Side-chain changes in a nanobody designed against a Tannerella RNA-binding protein

Target RNA-binding protein: MKRVKAQSIGEILREFFAQNPEIGRRLDEVRVVHAWREVLGPGVSQATREAYVRGATLHVVLDSAVLRSELMMWRDRLVHALNERVGTDVIREIRFR

Starting nanobody: QVQLQESGGGLVQAGGSLRLSCAASERTSSIKVMGWFRQGPGKEREFAAAINWDVPLPYYADSVKGRFTISRDNDKNTVYLQMNSLKPDDTAVYYCAAAPEFDFTLIGRPDFYDYWGQGTQVTVSS

Modelled complex:
């Protein structure tokens, strides 16, 4: 008796993204922006006027020059932490504007 | 209720090293940051170091940068403070602290932390 093949939600999504790589990339970019606002807590999130991914760069606009200077020192660690939280290497750098 | 237990304090000569430990009584998703504050004689508690529990982002007060290293052991719900090149000014009671949320902008404020240990004395002789 042949078993009806049941695909998990994960298997269905992987197949969809394999056929639509541009959509998967945009979702990963959204997940990186979400991770930025969550990883550093509400204070940084509230001070973040804008965050977006373009190319392999996360662009961040902060309302505080002091906070920007402090976070600039952590850029390499933040790249790794954000990519690790998303589960894939979405960004290679963070640029503060 | 989370309980924190410090250990590793003691007497050490200037230039020496000590390693403090702080164990949390339970591994819970309600701890997102653990850190160390210190209080010298007649002074208020001041921030020394903290580490985000979910993400390896250590943060240090300027007075201890380069000399102190904070690290964590996820399996044991424990954080460590390695203190090198100790100075008499480092003499204080060192308190472990923890909070259920992480906020980079509030990490240095004692009133941000919900859970506190009883403290361990560090004395640095000249």
């Amino acid at each position: 008796m042949k078993r009806v093949k049941a695909q998990s939600i994960g298997e269905i999504l992987r197949e969809f993204f394999a056929q639509n790589p541009e959509i998967g990339r945009r979702l990963d970019e959204v997940r990186v922006v979400h991770a930025w606002r969550e990883v550093l807590g509400p204070g940084v999130s509230q001070a973040t006027r804008e965050a977006y991914v373009r190319g392999a760069t996360l662009h961040v606009v902060l309302d505080s020059a002091v906070l920007r200077s402090e976070l600039m020192m952590w850029r390499d660690r933040l790249v790794h932490a954000l990519n690790e939280r998303v589960g894939t290497d979405v960004i290679r750098e963070i640029r503060f504007r | 209720q989370v309980q924190l237990q410090e250990s590793g304090g003691g007497l050490v000569q200037a230039g020496g090293s000590l390693r403090l430990s702080c164990a949390a009584s339970e591994r819970t998703s309600s701890i997102k940051v653990m850190g160390w504050f210190r209080q010298g004689p007649g002074k208020e508690r001041e921030f020394a170091a903290a580490i985000n529990w979910d993400v390896p982002l250590p943060y240090y007060a300027d007075s201890v940068k380069g000399r102190f290293t904070i690290s964590r052991d996820n399996d044991k719900n424990t954080v460590y403070l390695q203190m090198n090149s100790l100075k008499p000014d480092d003499t204080a009671v060192y308190y472990c602290a923890a909070a259920p949320e992480f906020d980079f902008t509030l990490i240095g404020r004692p009133d941000f932390y919900d859970y506190w240990g009883q403290g361990t004395q560090v004395t640095v002789s000249s």

The site was a largely helical surface formed by target residues 38–44 and parts of 67–81. In the binder's CDR2 loop, V55 lay against target V39 and A81, L57 against W74, R77 and L78, and P58 against W74 and R77. In CDR3, binder F104 sat among target L40, V44, L67, E70 and L71, with a backbone-to-backbone hydrogen bond to L40. Numbering is sequential along each chain, without an antibody scheme. All structures and outcomes were computed from models of the interface, not measured.

In trial 1, the binder with V55->F + P58->L + Y59->F + D103->W was predicted to bind far less avidly than the start, which remained the working design. Binder D103 had touched target P42 and hydrogen-bonded to the G43 backbone. Tryptophan may have forfeited that bond, but the variant could not be placed reliably.

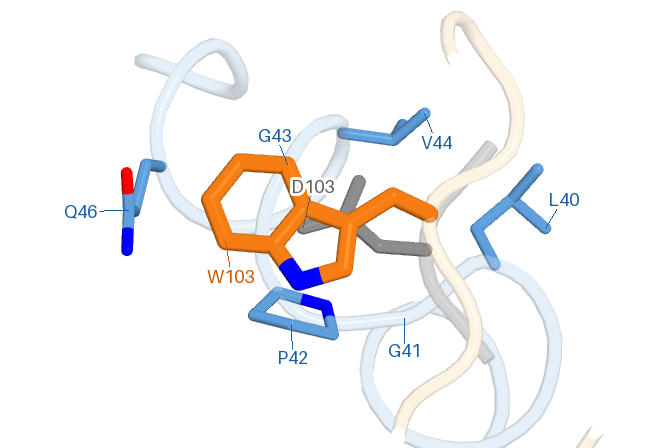
Binder D103->W near target P42 and G43, with the old side chain gray, the new one orange and target residues blue. Each close-up shows one of several predicted models, with close polar atoms joined by dashes; the text goes by what most predictions agree on, which may be fewer bonds.

Following N52->W + L57->F + P58->W + F104->T in trial 2, the target was expected to be bound far more weakly. No dependable model emerged. Threonine probably could not fill the mostly hydrophobic space occupied by binder F104, although the bulkier CDR2 residues may also have contributed.

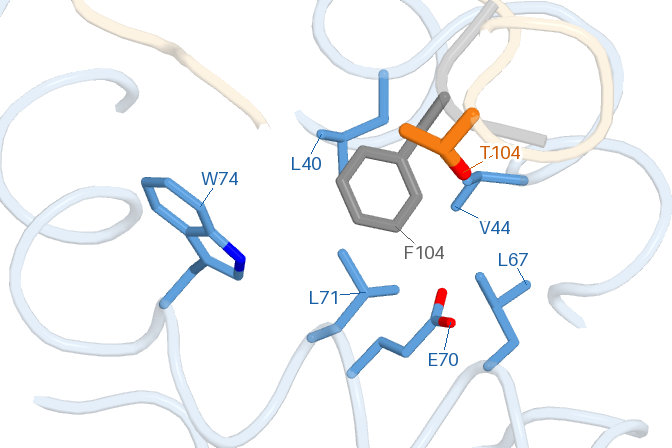
Binder F104->T near target L40, V44 and L71, with the variant laid onto the earlier pose.

Trial 3 compared L57->A + Y59->S + F104->Y + T105->L with the working design, and the computed outcome was negative for binding. The new contacts were uncertain. Alanine removed most of the side chain that had met target W74 and L78, while tyrosine added a hydroxyl that may have suited its nonpolar surroundings poorly.

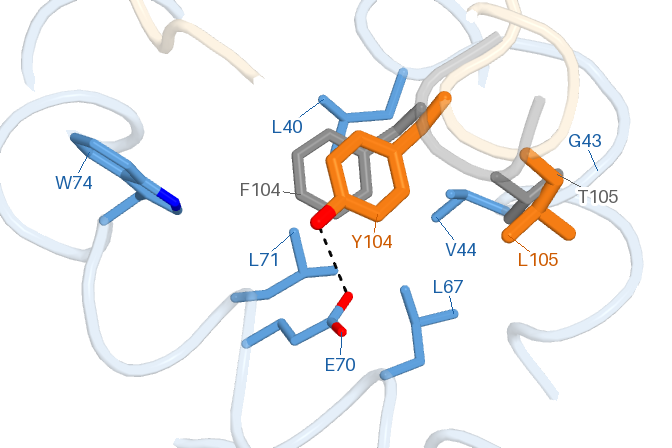
Binder F104->Y + T105->L near target G43, V44 and L67.

After V55->T + P58->L + F102->Y + D103->M in trial 4, predicted binding deteriorated sharply. Methionine lacks the carboxylate of binder D103, a plausible loss beside the backbone of target G43, but without a trustworthy structure the cause stayed open.

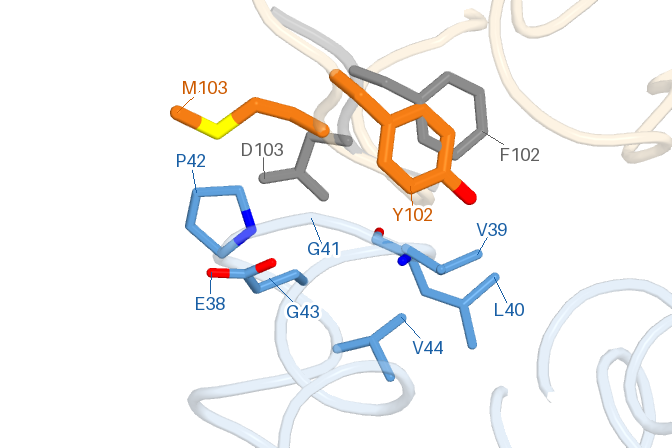
Binder F102->Y + D103->M near target L40 and G43, superimposed on the earlier pose.

The V55->D + L57->T + P58->R variant of trial 5 was predicted to be far less able to bind. Its placement was unresolved. Polar and charged groups had replaced the nonpolar side chains covering target V39, W74, L78 and A81, presumably weakening hydrophobic packing.

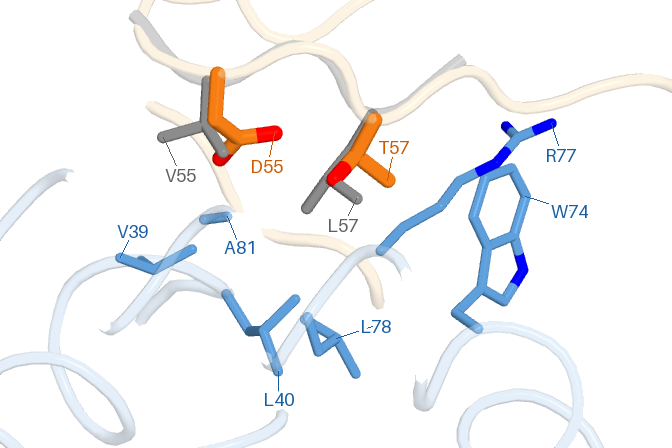
Binder V55->D + L57->T near target V39, W74 and L78, overlaid on the earlier pose.

In trial 6, the binder with V55->T + F102->N + G108->R was expected to bind far more avidly, and it became the working design. Binder T55 kept valine's contacts with target V39 and A81. Where binder F102 had rested on target L40, N102 hydrogen-bonded to the backbone of E38 and V39, a role suited to its small amide. Binder R108 formed a salt bridge with target E70, whereas glycine had made no lasting contact. Target W74 gained contact with binder Y59 and F104, while binder P58 left W74 and R77. The new polar bonds plausibly explained the gain, though neither was tested alone.

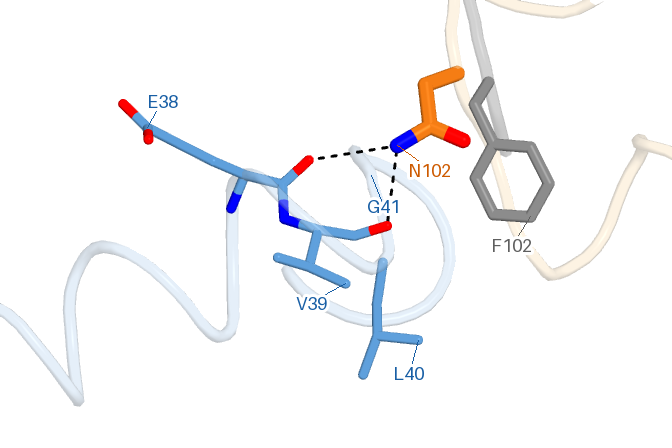
Binder F102->N near target E38, V39 and L40.

Following N52->H + D54->P + P56->D + Y59->N in trial 7, the target was predicted to be bound better, and all four changes were carried forward. Unlike the proline before it, binder D56 engaged target R77, through packing, a backbone hydrogen bond and a salt bridge. Binder H52 traded a hydrogen bond to the target V39 backbone for packing against L40. Binder P54 and N59 only grazed the target, the latter giving up tyrosine's contact with target W74. Binder T55, L57 and P58 gained contact with target L40, L78 and W74, respectively, while binder F104 lost E70 and W74. Charge pairing and a closer CDR2 fit may have outweighed the losses.

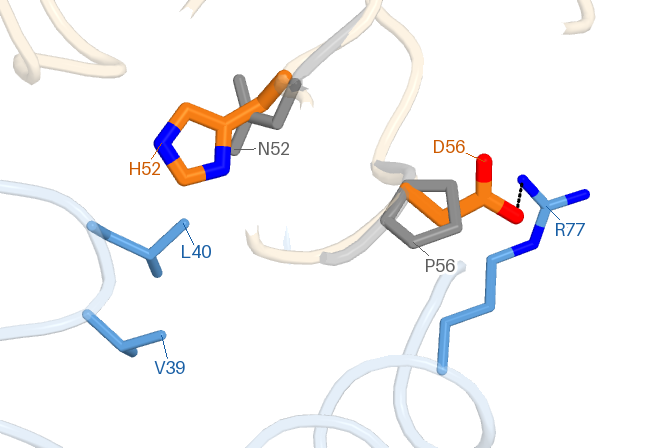
Binder N52->H + P56->D near target V39, L40 and R77, with the old binder laid onto the new pose.

Trial 8 tested H52->M + L57->M + T105->F, with a computed outcome strongly negative for binding. Binder M52 lost histidine's contact with target L40, and binder T55 came away from V39 and L40. Binder M57 newly reached target L71, and F105 exchanged target V44 for A47 and L67, but these additions apparently did not compensate.

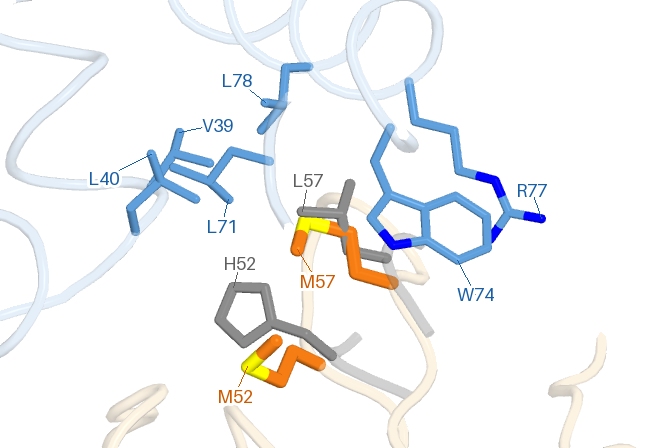
Binder H52->M + L57->M near target L40, L71 and W74.

After P54->D + N102->F + F104->I in trial 9, modelled binding fell steeply, and no reliable arrangement was found. Restoring phenylalanine removed the amide that had bonded to target E38 and V39, and branched isoleucine may have fitted poorly where the binder's F104 ring had been.

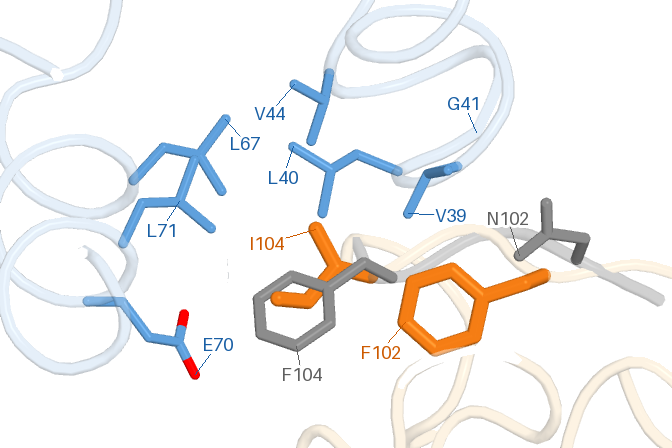
Binder N102->F + F104->I near target V39, L40 and V44.

The T55->P + L57->A + P58->V + D103->M variant of trial 10 was expected to be much less able to bind. Its contacts could not be established. Proline may have distorted CDR2 beside target V39, and alanine offered little surface to target W74 and L78.

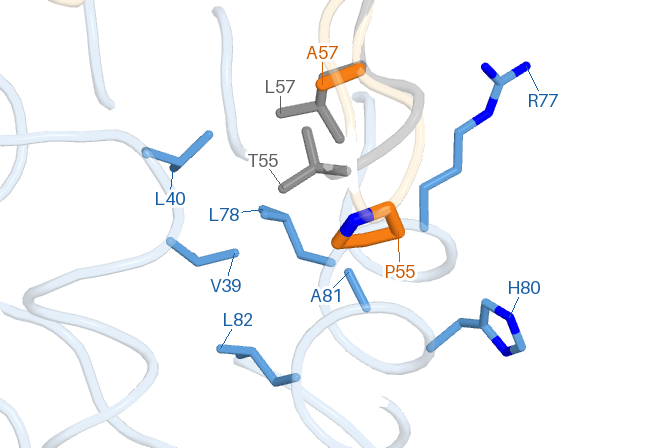
Binder T55->P + L57->A near target V39, L78 and A81, laid onto the earlier pose.

In trial 11, the binder with H52->K + T55->V + N102->G + F104->W was predicted to bind far less avidly. Binder G102 lost the hydrogen bonds to target E38 and V39, although binder K52 supplied one to V39. Binder W104 kept the backbone bond to target L40 but no longer met L67. The salt bridge from binder D56 to target R77 also disappeared, as did packing of binder L57 on target L78, suggesting that both loops were disturbed.

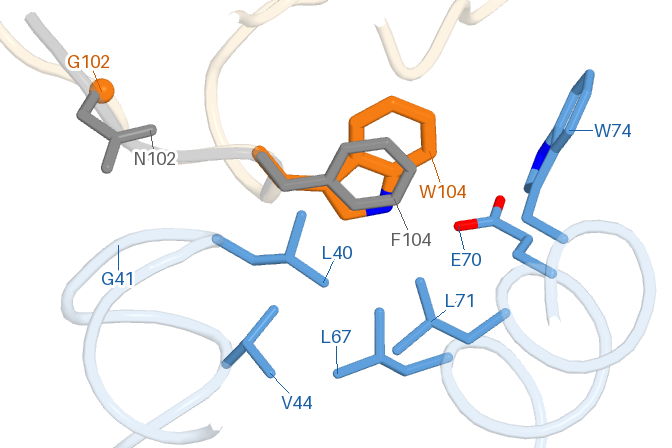
Binder N102->G + F104->W near target L40, V44 and L67.

Following T55->I + D56->E + L57->I in trial 12, the target was expected to be bound far worse. The complex could not be modelled with confidence. Charge at binder position 56 and hydrophobicity at 57 were preserved, so side-chain length and shape may have mattered near target V39, R77 and L78.

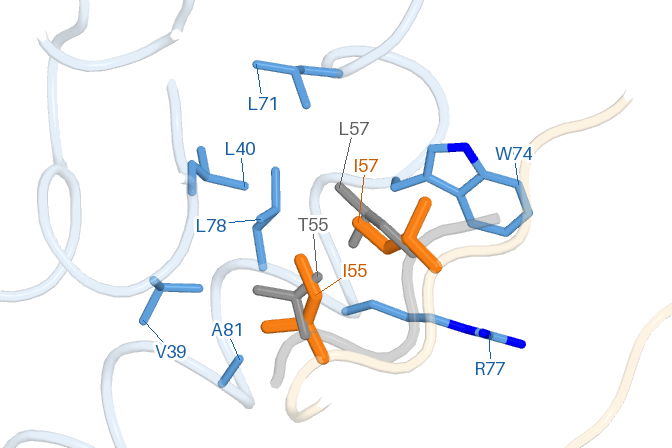
Binder T55->I + L57->I near target V39, W74 and L78.

Trial 13 compared L57->R + N102->R + D103->H + F104->L with the working design, and the computed effect on binding was heavily negative. No credible pose was obtained. Possible causes included a charge facing target W74 and L78, disrupted hydrogen bonds to the target backbone, and loss of the binder's F104 ring.

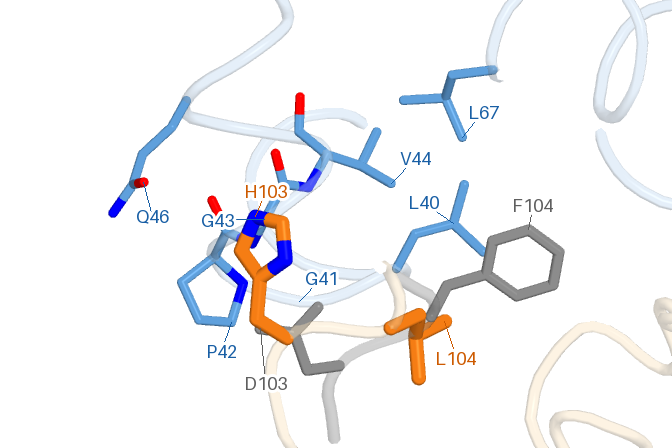
Binder D103->H + F104->L near target L40, G43 and V44, superimposed on the earlier pose.

After L57->R + N102->R + R108->K in trial 14, predicted binding deteriorated greatly. Lysine retained the charge that had paired with target E70, but the model was too uncertain to show whether the bridge survived. The two long arginines may have been hard to accommodate.

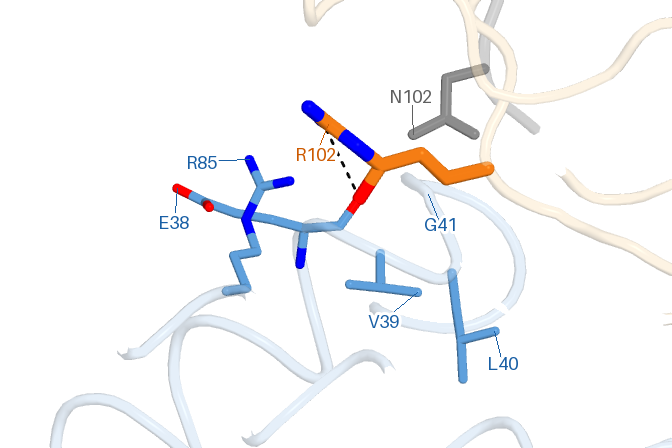
Binder N102->R near target E38, V39 and R85.

The P58->E + N59->V + N102->R + T105->S variant of trial 15 was predicted to be less able to bind. Binder E58 gained a salt bridge with target R77 and a backbone hydrogen bond to W74, while binder V59 and S105 reached target E70 and L67, respectively. However, binder R102 merely leaned on target V39, without asparagine's hydrogen bonds, and binder T55 lost target L40. These losses may have outweighed the additions.

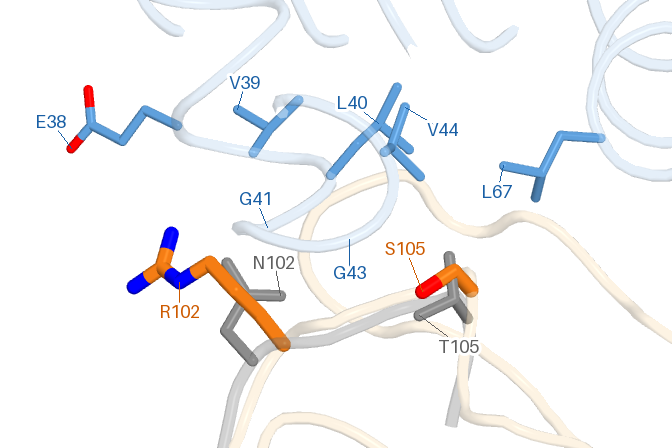
Binder N102->R + T105->S near target V39, G43 and L67.

In trial 16, the binder with P54->G + D56->L + L57->F was expected to bind far less avidly. Its position on the target remained unclear. Leucine could not form a salt bridge with target R77, and glycine may have loosened the loop.

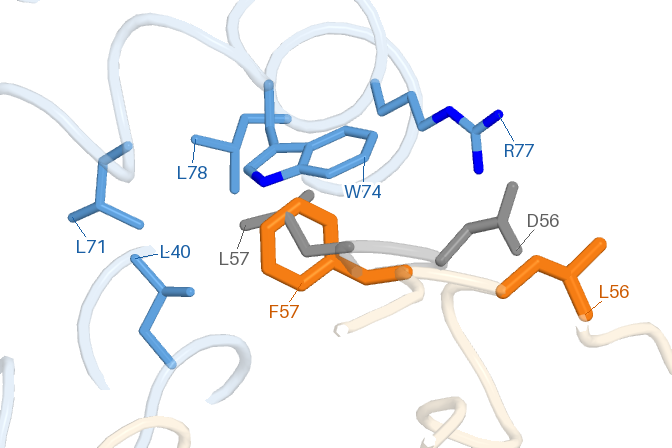
Binder D56->L + L57->F near target W74, R77 and L78.

Following P54->D + D56->E + D103->E + T105->V in trial 17, the target was predicted to be bound less well. Binder E56 kept only the backbone hydrogen bond to target R77. Binder E103 still bonded to target G43 but lost P42, and binder V105 lost target V44. The longer acids seemed to fit less well than aspartate, though their effects were not isolated.

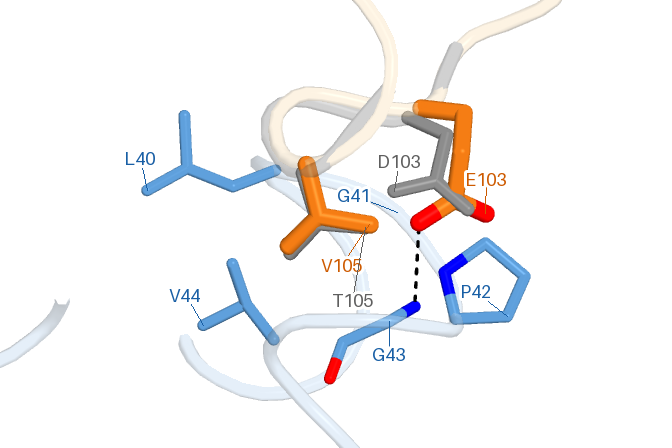
Binder D103->E + T105->V near target P42, G43 and V44.

The best design overall came from trial 7 and carried N52->H + D54->P + V55->T + P56->D + Y59->N + F102->N + G108->R. It had a confidently modelled interface and was predicted to bind far better than the start.

Final nanobody: QVQLQESGGGLVQAGGSLRLSCAASERTSSIKVMGWFRQGPGKEREFAAAIHWPTDLPNYADSVKGRFTISRDNDKNTVYLQMNSLKPDDTAVYYCAAAPENDFTLIRRPDFYDYWGQGTQVTVSS

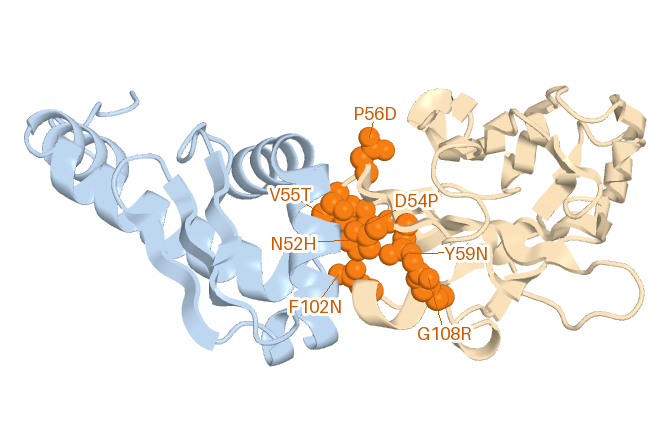
The whole final complex, with the target pale blue, the binder pale orange and side chains that differ from the start as orange spheres.

The predictions favored two hydrophobic anchors on the binder: F104 among target L40, V44, L67 and L71, and L57 against target W74 and L78. Around these, they favored short polar side chains bonding to the target backbone, with binder N102 at target E38 and V39 and binder D103 at target G43. They also favored complementary charges, with binder D56 opposite target R77 and binder R108 opposite target E70. Binder H52, T55, P58 and T105 supplied the surrounding packing. Because changes always came in groups, these individual preferences remained inferences. The predictions disfavored variants that replaced either anchor, even with another hydrophobic residue, removed the amide of binder N102, or lengthened or neutralized binder D56 or D103.